HslV is the peptidase subunit of the bacterial ATP-dependent protease HslUV. The site considered here centres on a β-strand near its C-terminus, with an acidic helix on one side and a patch of basic, polar and hydrophobic residues on the other. All structures and binding outcomes below are computed, not measured.

Target sequence: MTTIVSVRRNNQVVIAGDGQVSLGNTVMKGNAKKVRRLYHNKVLAGFAGGTADAFTLFERFESKLEMHQGHLLRSAVELAKDWRTDRMLRKLEAMLVVADAEASLIITGNGDVVQPEHDLVAIGSGGNYAQAAALALLQNTELSALEIAEKSLTIAGDICVFTNQFKTIEELNY

Starting minibinder, 64 residues: ETIHDVVERVRREFEARGLRLVPGRLAEGPEEAAMVYENRDYQYKIYIEREGDYIYVHIERRPL

Here is the predicted structure of the unmutated complex.
């Protein structure tokens, strides 16, 4: 089960995920993580879906970022187009959140690229719970983007009966 | 904004939440920093680094 939340406040953007990393002595490759940094560490990304699929989507998106000199929206639109039409990718039931200093976007395998109306986006199986919690915190507190994202994941995890409380969080200060 | 500025902001936020620095687990340089905070329930490993014009904070939270 994967929940990804992204919060933007006060020149900070955060992507946080409840996700699995290494188990025992087996080290998972960095590109298998569901929350990571891309494009010379300038773009944050979070993936909701099967862990094996994260590698392919992150690599494809990073290629688009290189092709378009880091232009987030153009790269996202091109990935969504490939995702919809490529036989291997279109079978993936997954969602991708990407963010840089200027924008946050949701990319789906249906060809959708969505720019959220709030400084908030959440995806994955607990996404609606995380989104509601984060929205309430954004509107009613002065908490940082970091604390809002972490609390929102904790709340979503408690509702969804998660067994894994490991979190990975990436914050960009711009 | 410097690495030190971001370190001090993150420390202030964590301490206001009741987390405590694990003794000996703070290292700060001009381009990066690492620290470990914890409370009764969780340990937080925090890595802060400059990359180009921006400063990034990476955090892994694990249950104790």
């Amino acid at each position: 089960m994967t929940t990804i939340v992204s919060v933007r406040r006060n020149n900070q953007v955060v992507i946080a995920g409840d996700g699995q990393v290494s188990l025992g002595n087996t080290v998972m490759k960095g590109n298998a993580k569901k929350v990571r940094r891309l494009y010379h560490n300038k773009v944050l990304a979070g993936f909701a879906g099967g862990t094996a699929d994260a590698f392919t989507l992150f690599e494809r998106f990073e290629s688009k970022l290189e092709m378009h000199q880091g232009h987030l929206l153009r790269s996202a639109v091109e990935l969504a187009k490939d995702w919809r039409t490529d036989r291997m990718l279109r079978k993936l039931e997954a969602m991708l959140v990407v963010a840089d200093a200027e924008a946050s976007l949701i990319i789906t395998g249906n060809g959708d690229v969505v720019q959220p109306e709030h400084d908030l986006v959440a995806i994955g199986s607990g996404g609606n719970y995380a989104q509601a919690a984060a929205l309430a915190l954004l509107q009613n507190t002065e908490l940082s983007a970091l604390e809002i994202a972490e609390k929102s994941l904790t709340i979503a995890g408690d509702i969804c009966v998660f067994t894994n409380q490991f979190k990975t969080i990436e914050e960009l200060n711009y | 904004e410097t690495i030190h500025d971001v370190v001090e902001r993150v420390r202030r936020e964590f301490e206001a939440r009741g987390l405590r620095l694990v003794p000996g687990r703070l290292a700060e340089g001009p381009e990066e920093a690492a620290m470990v905070y914890e409370n009764r329930d969780y340990q937080y490993k925090i890595y802060i680094e400059r990359e180009g014009d921006y400063i990034y904070v990476h955090i892994e939270r694990r249950p104790l």

The binder's fourth strand runs antiparallel to the target strand, with I55, V57, I59 and R61 making backbone hydrogen bonds to target N173, E171, I169 and K167. On one face of this shared sheet, binder Y54 and Y56 pack around target L172. On the other, binder R17, Y44 and R61 converge on target E150. Each variant is made from, and compared with, the best design so far, the incumbent.

H58E, on the binder's fourth strand, is predicted to be deleterious. The histidine lies against target E170 and hydrogen-bonds to it, whereas the variant has no reliable bound pose. A glutamate would put two carboxylates side by side, so repulsion is the likely cause.

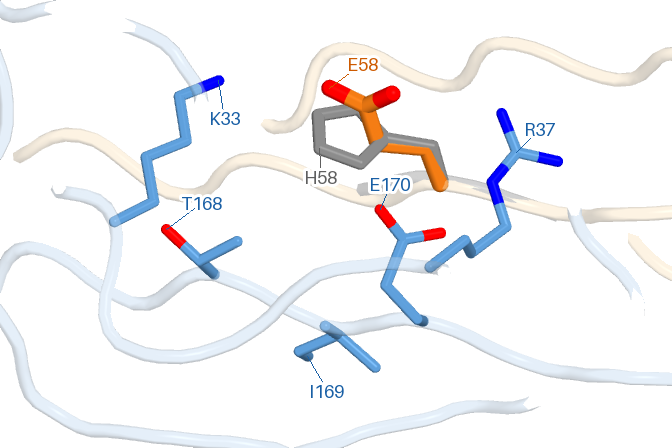
H58E laid onto the incumbent's pose, with the old side chain gray, the new one orange, and target residues including K33, R37 and E170 blue. In every panel, a dashed line is a polar contact in that particular model; some don't hold up in repeat predictions, and the text doesn't count them.

The modelled interface deteriorates with E60F, further along the same strand. E60 forms a salt bridge with target K33 and touches target F166, but the variant cannot be placed with confidence. Any aromatic contact on offer apparently fails to replace the charge pair.

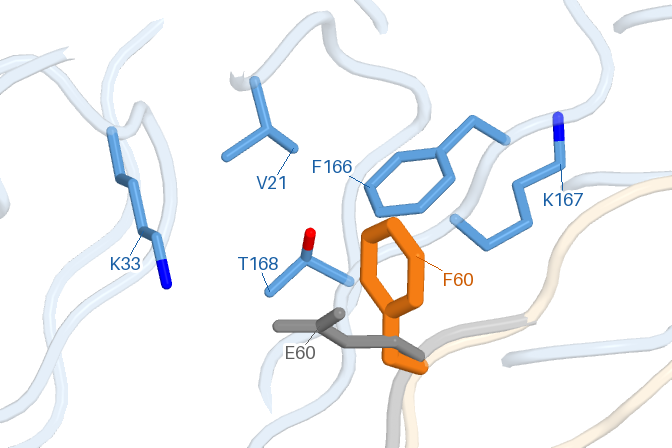
E60F overlaid on the incumbent's pose, near target K33, F166 and T168.

R62V is computed to be unfavorable. Near the end of the fourth strand, the arginine rests against target F166. Valine generally suits a strand but may be too short to reach that ring, although the variant's pose is too uncertain to confirm this.

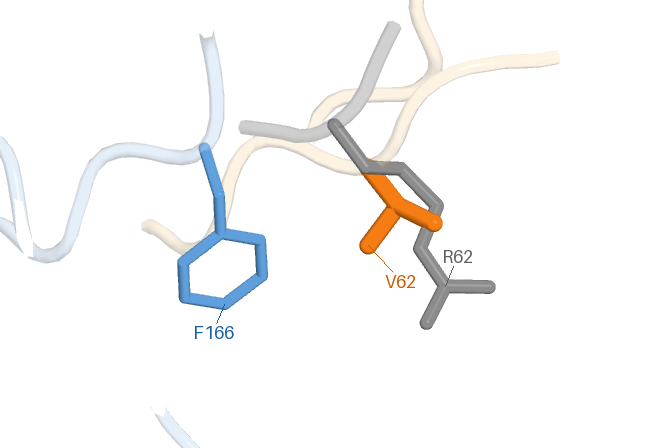
R62V superposed on the incumbent's pose beside target F166.

In the binder's first helix, R9M is predicted to impair binding. R9 donates a hydrogen bond to target N173. Methionine keeps much of the length but has no donor, which may be why no convincing complex emerges.

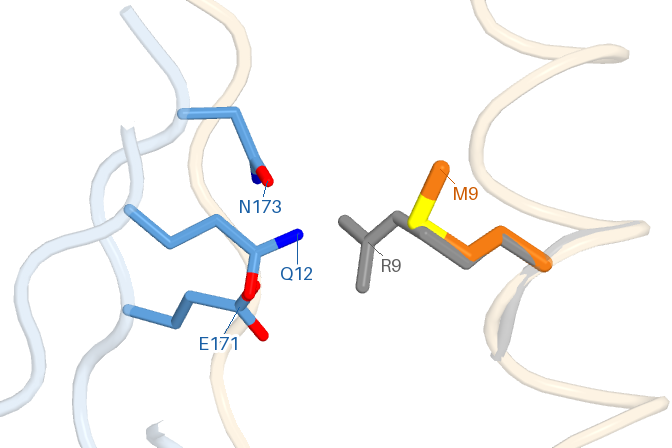
R9M in the incumbent's pose, with target Q12, E171 and N173.

I55L/R61H, on the pairing strand, is predicted to be deleterious. I55 holds target N173 through its backbone, while R61 forms a salt bridge with target E150 and hydrogen bonds with target T154 and Q165. Histidine probably cannot span that network, and leucine favors strands less than isoleucine does. The variant has no dependable pose, and neither mutation can be singled out.

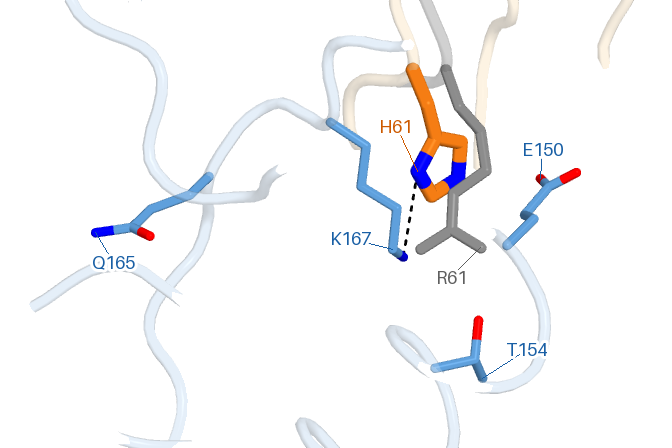
R61H among target E150, T154, Q165 and K167.

With E13Q/R61E, the modelled interface deteriorates. E13, in the first helix, hydrogen-bonds to target S144, which glutamine could in principle also do. R61E replaces the partner of target E150 with a like charge and looks the more disruptive, but the mutations come together and the new contacts are unresolved.

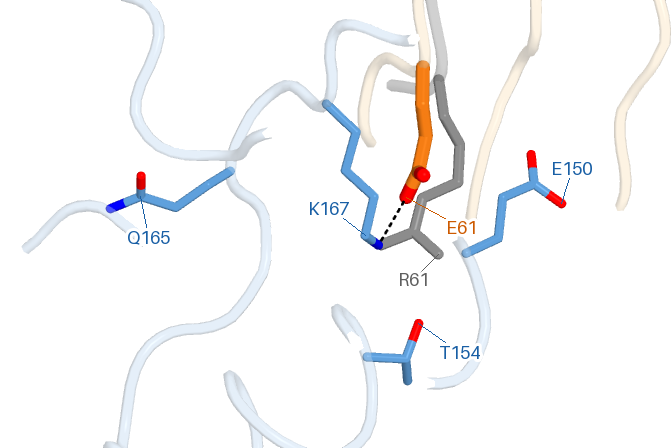
R61E with target E150, T154, Q165 and K167.

R9T is computed to be unfavorable. Threonine can hydrogen-bond, but it is probably too short to reach target N173 as arginine does, and its β-branching suits a helix poorly. The binder's placement becomes uncertain.

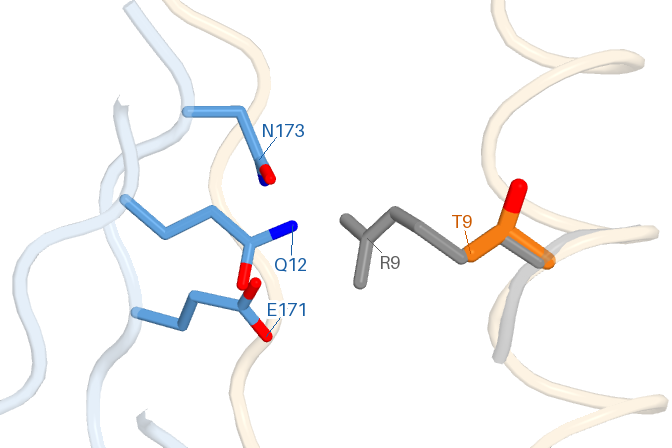
R9T laid onto the incumbent's pose near target Q12, E171 and N173.

R17T, also in the first helix, is predicted to impair binding. The arginine forms salt bridges with both E147 and E150 on the target helix. The variant does not dock convincingly, plausibly because a short, neutral side chain leaves those acids less well compensated.

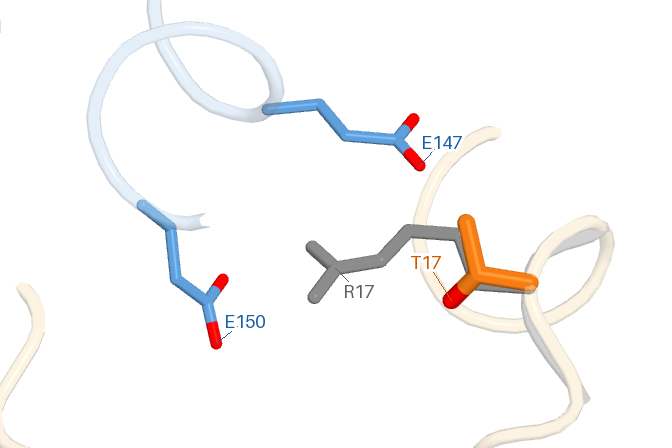
R17T overlaid on the incumbent's pose, facing target E147 and E150.

At the tip of the fourth strand, P63Y is predicted to be deleterious. Proline sits against target Q165, and no trustworthy pose is found with tyrosine. The small, rigid ring may suit the strand's end, but the contacts offer no firm explanation.

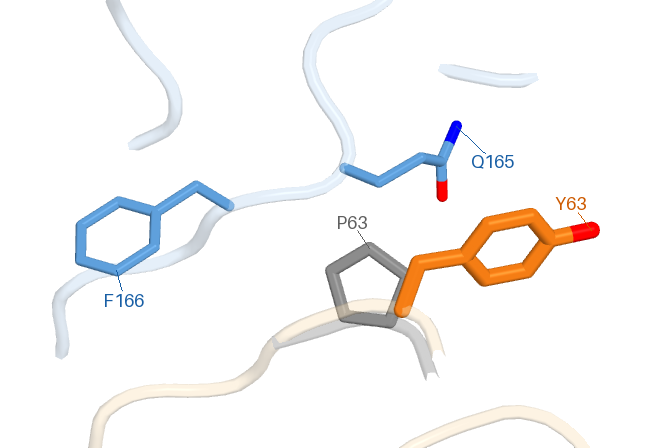
P63Y beside target Q165 and F166.

The modelled interface deteriorates with R9F. A phenyl ring cannot supply the arginine's hydrogen bond to target N173, and the complex is left poorly defined. Hydrophobic bulk seems no substitute in these polar surroundings.

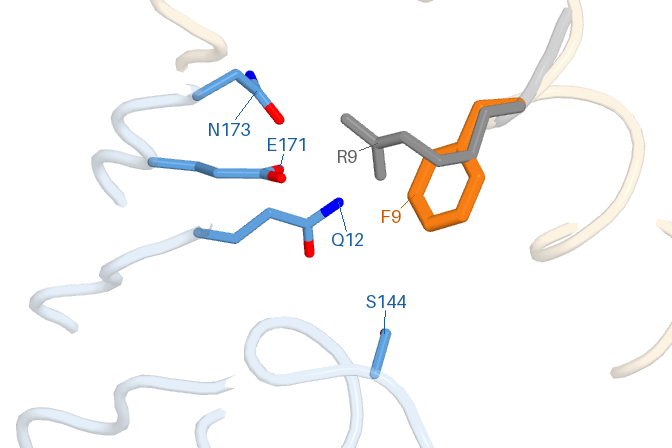
R9F in the incumbent's pose, with target Q12, S144, E171 and N173.

R9V/E49Q is computed to be unfavorable. Valine removes the donor to target N173, while glutamine neutralizes the third-strand residue that forms a salt bridge with target R37. Either loss, or both, could explain why the variant lacks a credible pose.

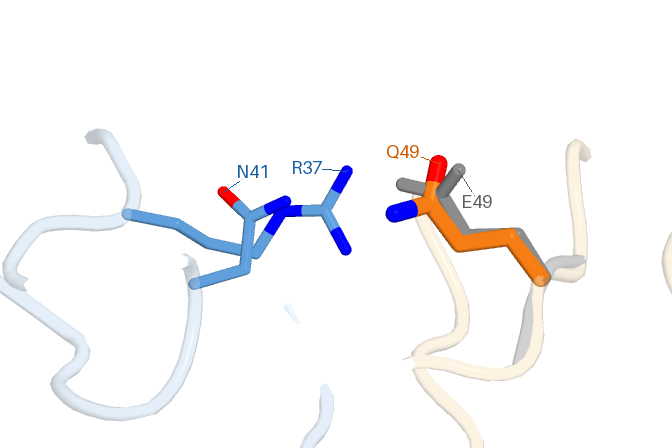
E49Q superposed on the incumbent's pose near target R37 and N41.

R17I is predicted to be deleterious. Isoleucine might mimic some of the arginine's packing on target E147, but not its salt bridges to E147 and E150, and no clear binding mode remains. Taken with threonine, this suggests that charge and reach matter here.

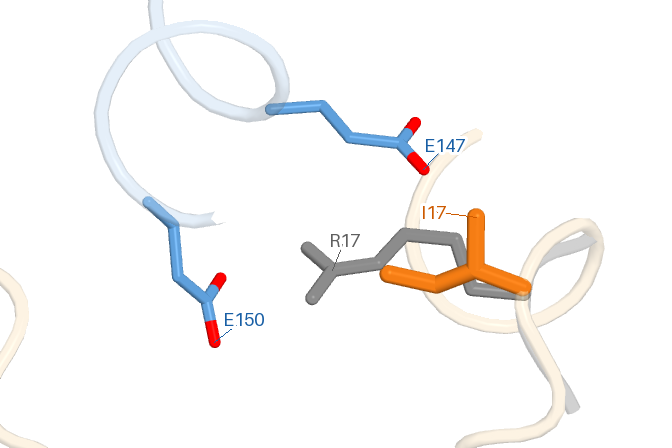
R17I laid onto the incumbent's pose beside target E147 and E150.

R9Q is predicted to impair binding. An amide could in principle keep the hydrogen bond to target N173, yet the variant cannot be positioned reliably. Since methionine, threonine and phenylalanine also fall short, arginine may contribute both length and positive charge, with target E171 nearby.

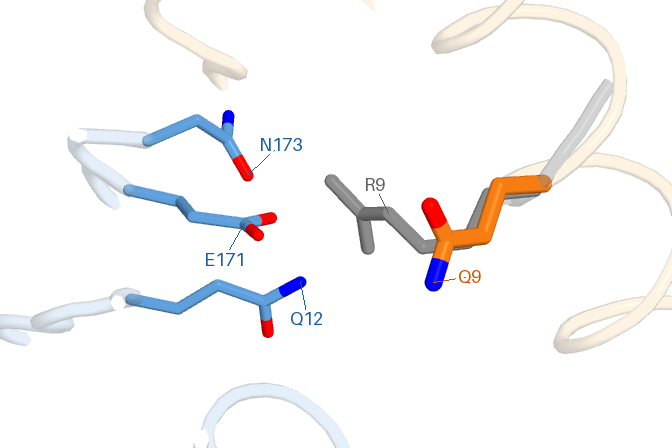
R9Q overlaid on the incumbent's pose, with target Q12, E171 and N173.

In the middle of the pairing strand, I59F is computed to be unfavorable. The isoleucine nestles against target L146 and I169, where a rigid aromatic ring may not fit. The variant's contacts are undetermined, and the starting design remains the incumbent.

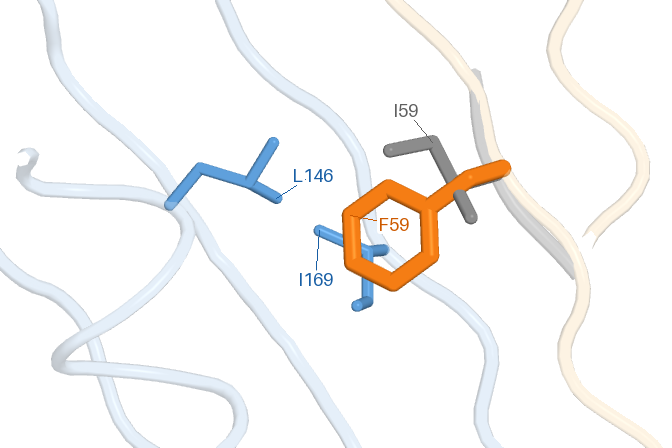
I59F in the incumbent's pose against target L146 and I169.

With E51L/R61Y, the modelled interface improves greatly. On the third strand, L51 packs against target N41 as the glutamate did, but without a charge. Y61 keeps the backbone bond to target K167, gives up the arginine's salt bridge and side-chain hydrogen bonds, and lies against target E150, K167 and I169. The ring may gain by covering their aliphatic portions while removing a positive charge from beside K167.

Elsewhere, binder Y56 shifts its packing and hydrogen bond from target N41 to K42, binder Y54 gains contact with target N173, and binder R17 loses its salt bridge to target E147. The gain cannot be apportioned between the two mutations, and both pass into the new incumbent.

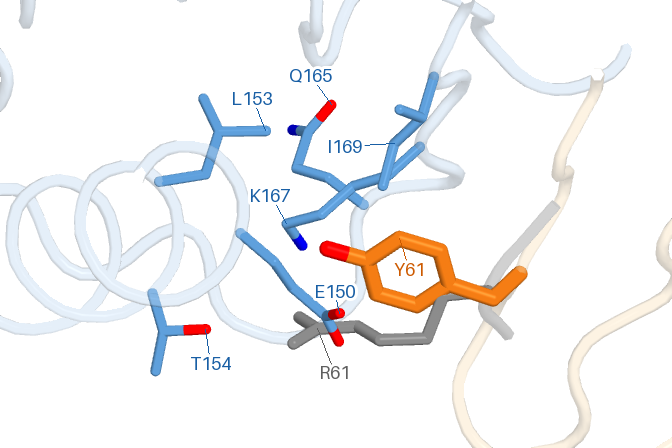
R61Y among target E150, L153, T154, Q165, K167 and I169.

H58E/Y61R is predicted to be strongly deleterious. It swaps the histidine's hydrogen bond to target E170 for a like charge, and replaces the tyrosine's packing with a cation beside target K167. No reliable pose survives, and this pair alone cannot show what the return to arginine costs.

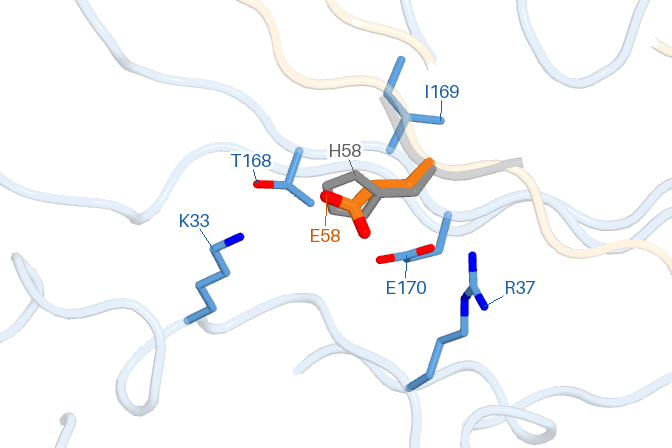
H58E superposed on the incumbent's pose, near target K33, R37, T168 and E170.

L51H is computed to be highly unfavorable. Histidine still touches target N41, but binder Y56 moves back to N41 and loses its packing on target K42. Binder Y54 also leaves target N173, and binder R17 regains its salt bridge to target E147. This resembles the starting arrangement even with Y61 present, so position 51 matters in its own right. Leucine may provide a nonpolar neighbor for Y56 that neither histidine nor glutamate can, and it stays in the incumbent.

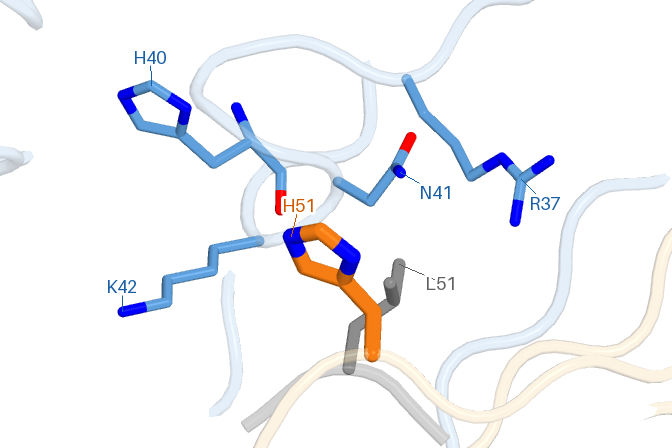
L51H with target R37, H40, N41 and K42.

H58E alone, now on the E51L/R61Y background, is predicted to impair binding severely. The histidine that pairs with target E170 is again gone, and the binder again has no well-defined placement, consistent with repulsion between the acids. Because this mutation suffices for a large loss, H58E/Y61R says little about position 61.

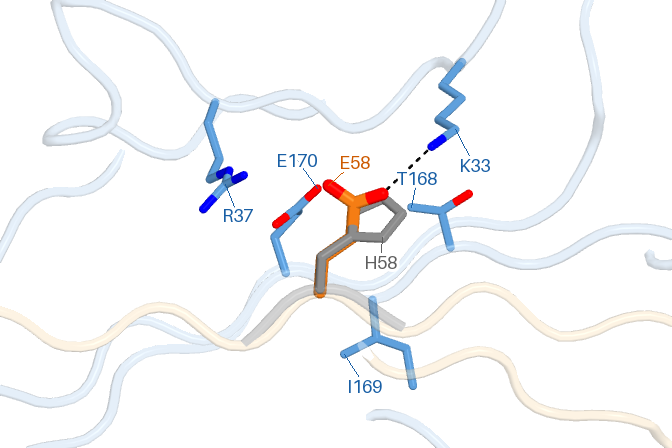
H58E beside target K33, R37, T168, I169 and E170.

V10K, in the first helix, is predicted to be beneficial. Valine makes no persistent contact with the target, whereas lysine reaches target E171 and forms a salt bridge, probably helping to tie the helix to the target strand. Binder L51 gains packing on target K42, as does binder Y61 on target Q165, and binder I59 sits against target I169. The hydrogen bond from binder E13 to target S144 is lost, along with the packing of binder R17 and Y54 on target E147 and N173, respectively. K10 joins the incumbent.

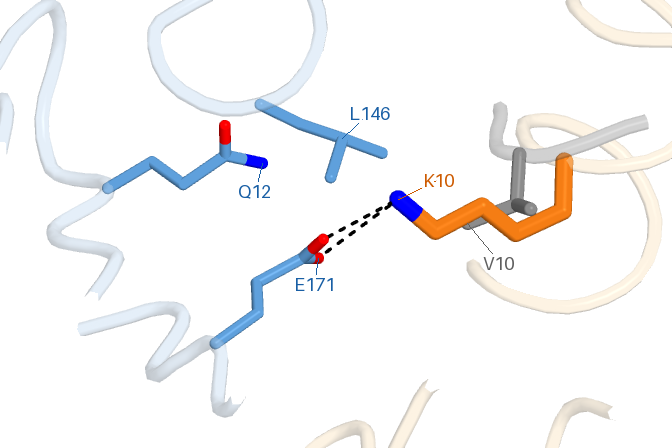
V10K near target Q12, L146 and E171.

The best design of the series is therefore V10K/E51L/R61Y, which has a confidently modelled interface and is predicted to bind far better than the start.

Its sequence: ETIHDVVERKRREFEARGLRLVPGRLAEGPEEAAMVYENRDYQYKIYIERLGDYIYVHIEYRPL

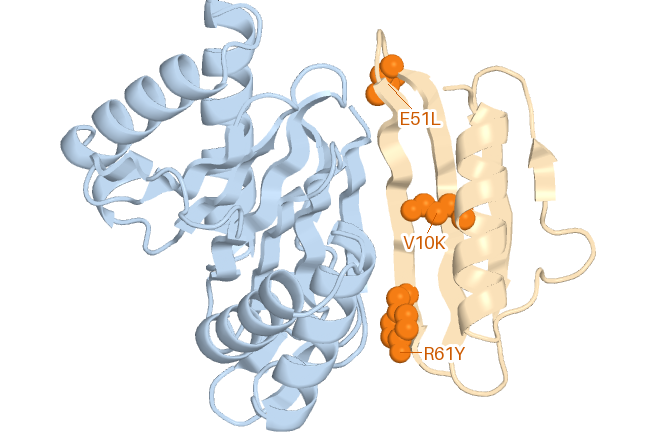
The whole final complex, with the target pale blue, the binder pale orange, and the side chains of V10K, E51L and R61Y as orange spheres.

Against this site, the predictions favor a binder that extends the target's sheet, pairing positions 55, 57, 59 and 61 with the backbone from target N173 to K167. Isoleucine is preferred to phenylalanine at binder position 59, against target L146 and I169. Binder Y54 and Y56 cover the patch around target L172, though neither is varied here. Leucine at binder position 51, beside target N41 and K42, is strongly preferred to histidine. Tyrosine at 61, along target K167, is favored together with that leucine, but its separate contribution is unknown.

Around this core, the predictions favor long side chains that complement the target's polar groups: binder R9 for target N173, K10 for E171, R17 for E150 and E60 for K33. Binder E49 likewise meets target R37, though it is tested only in a double mutation. Binder H58 is best kept as the partner of target E170, and binder R62 and P63 against target F166 and Q165. The changes to avoid, by these predictions, are an acid opposite target E170 (and probably E150), neutral replacements for the arginines at 9 and 17, a short side chain at 62, and aromatic bulk at 59, 60 or 63.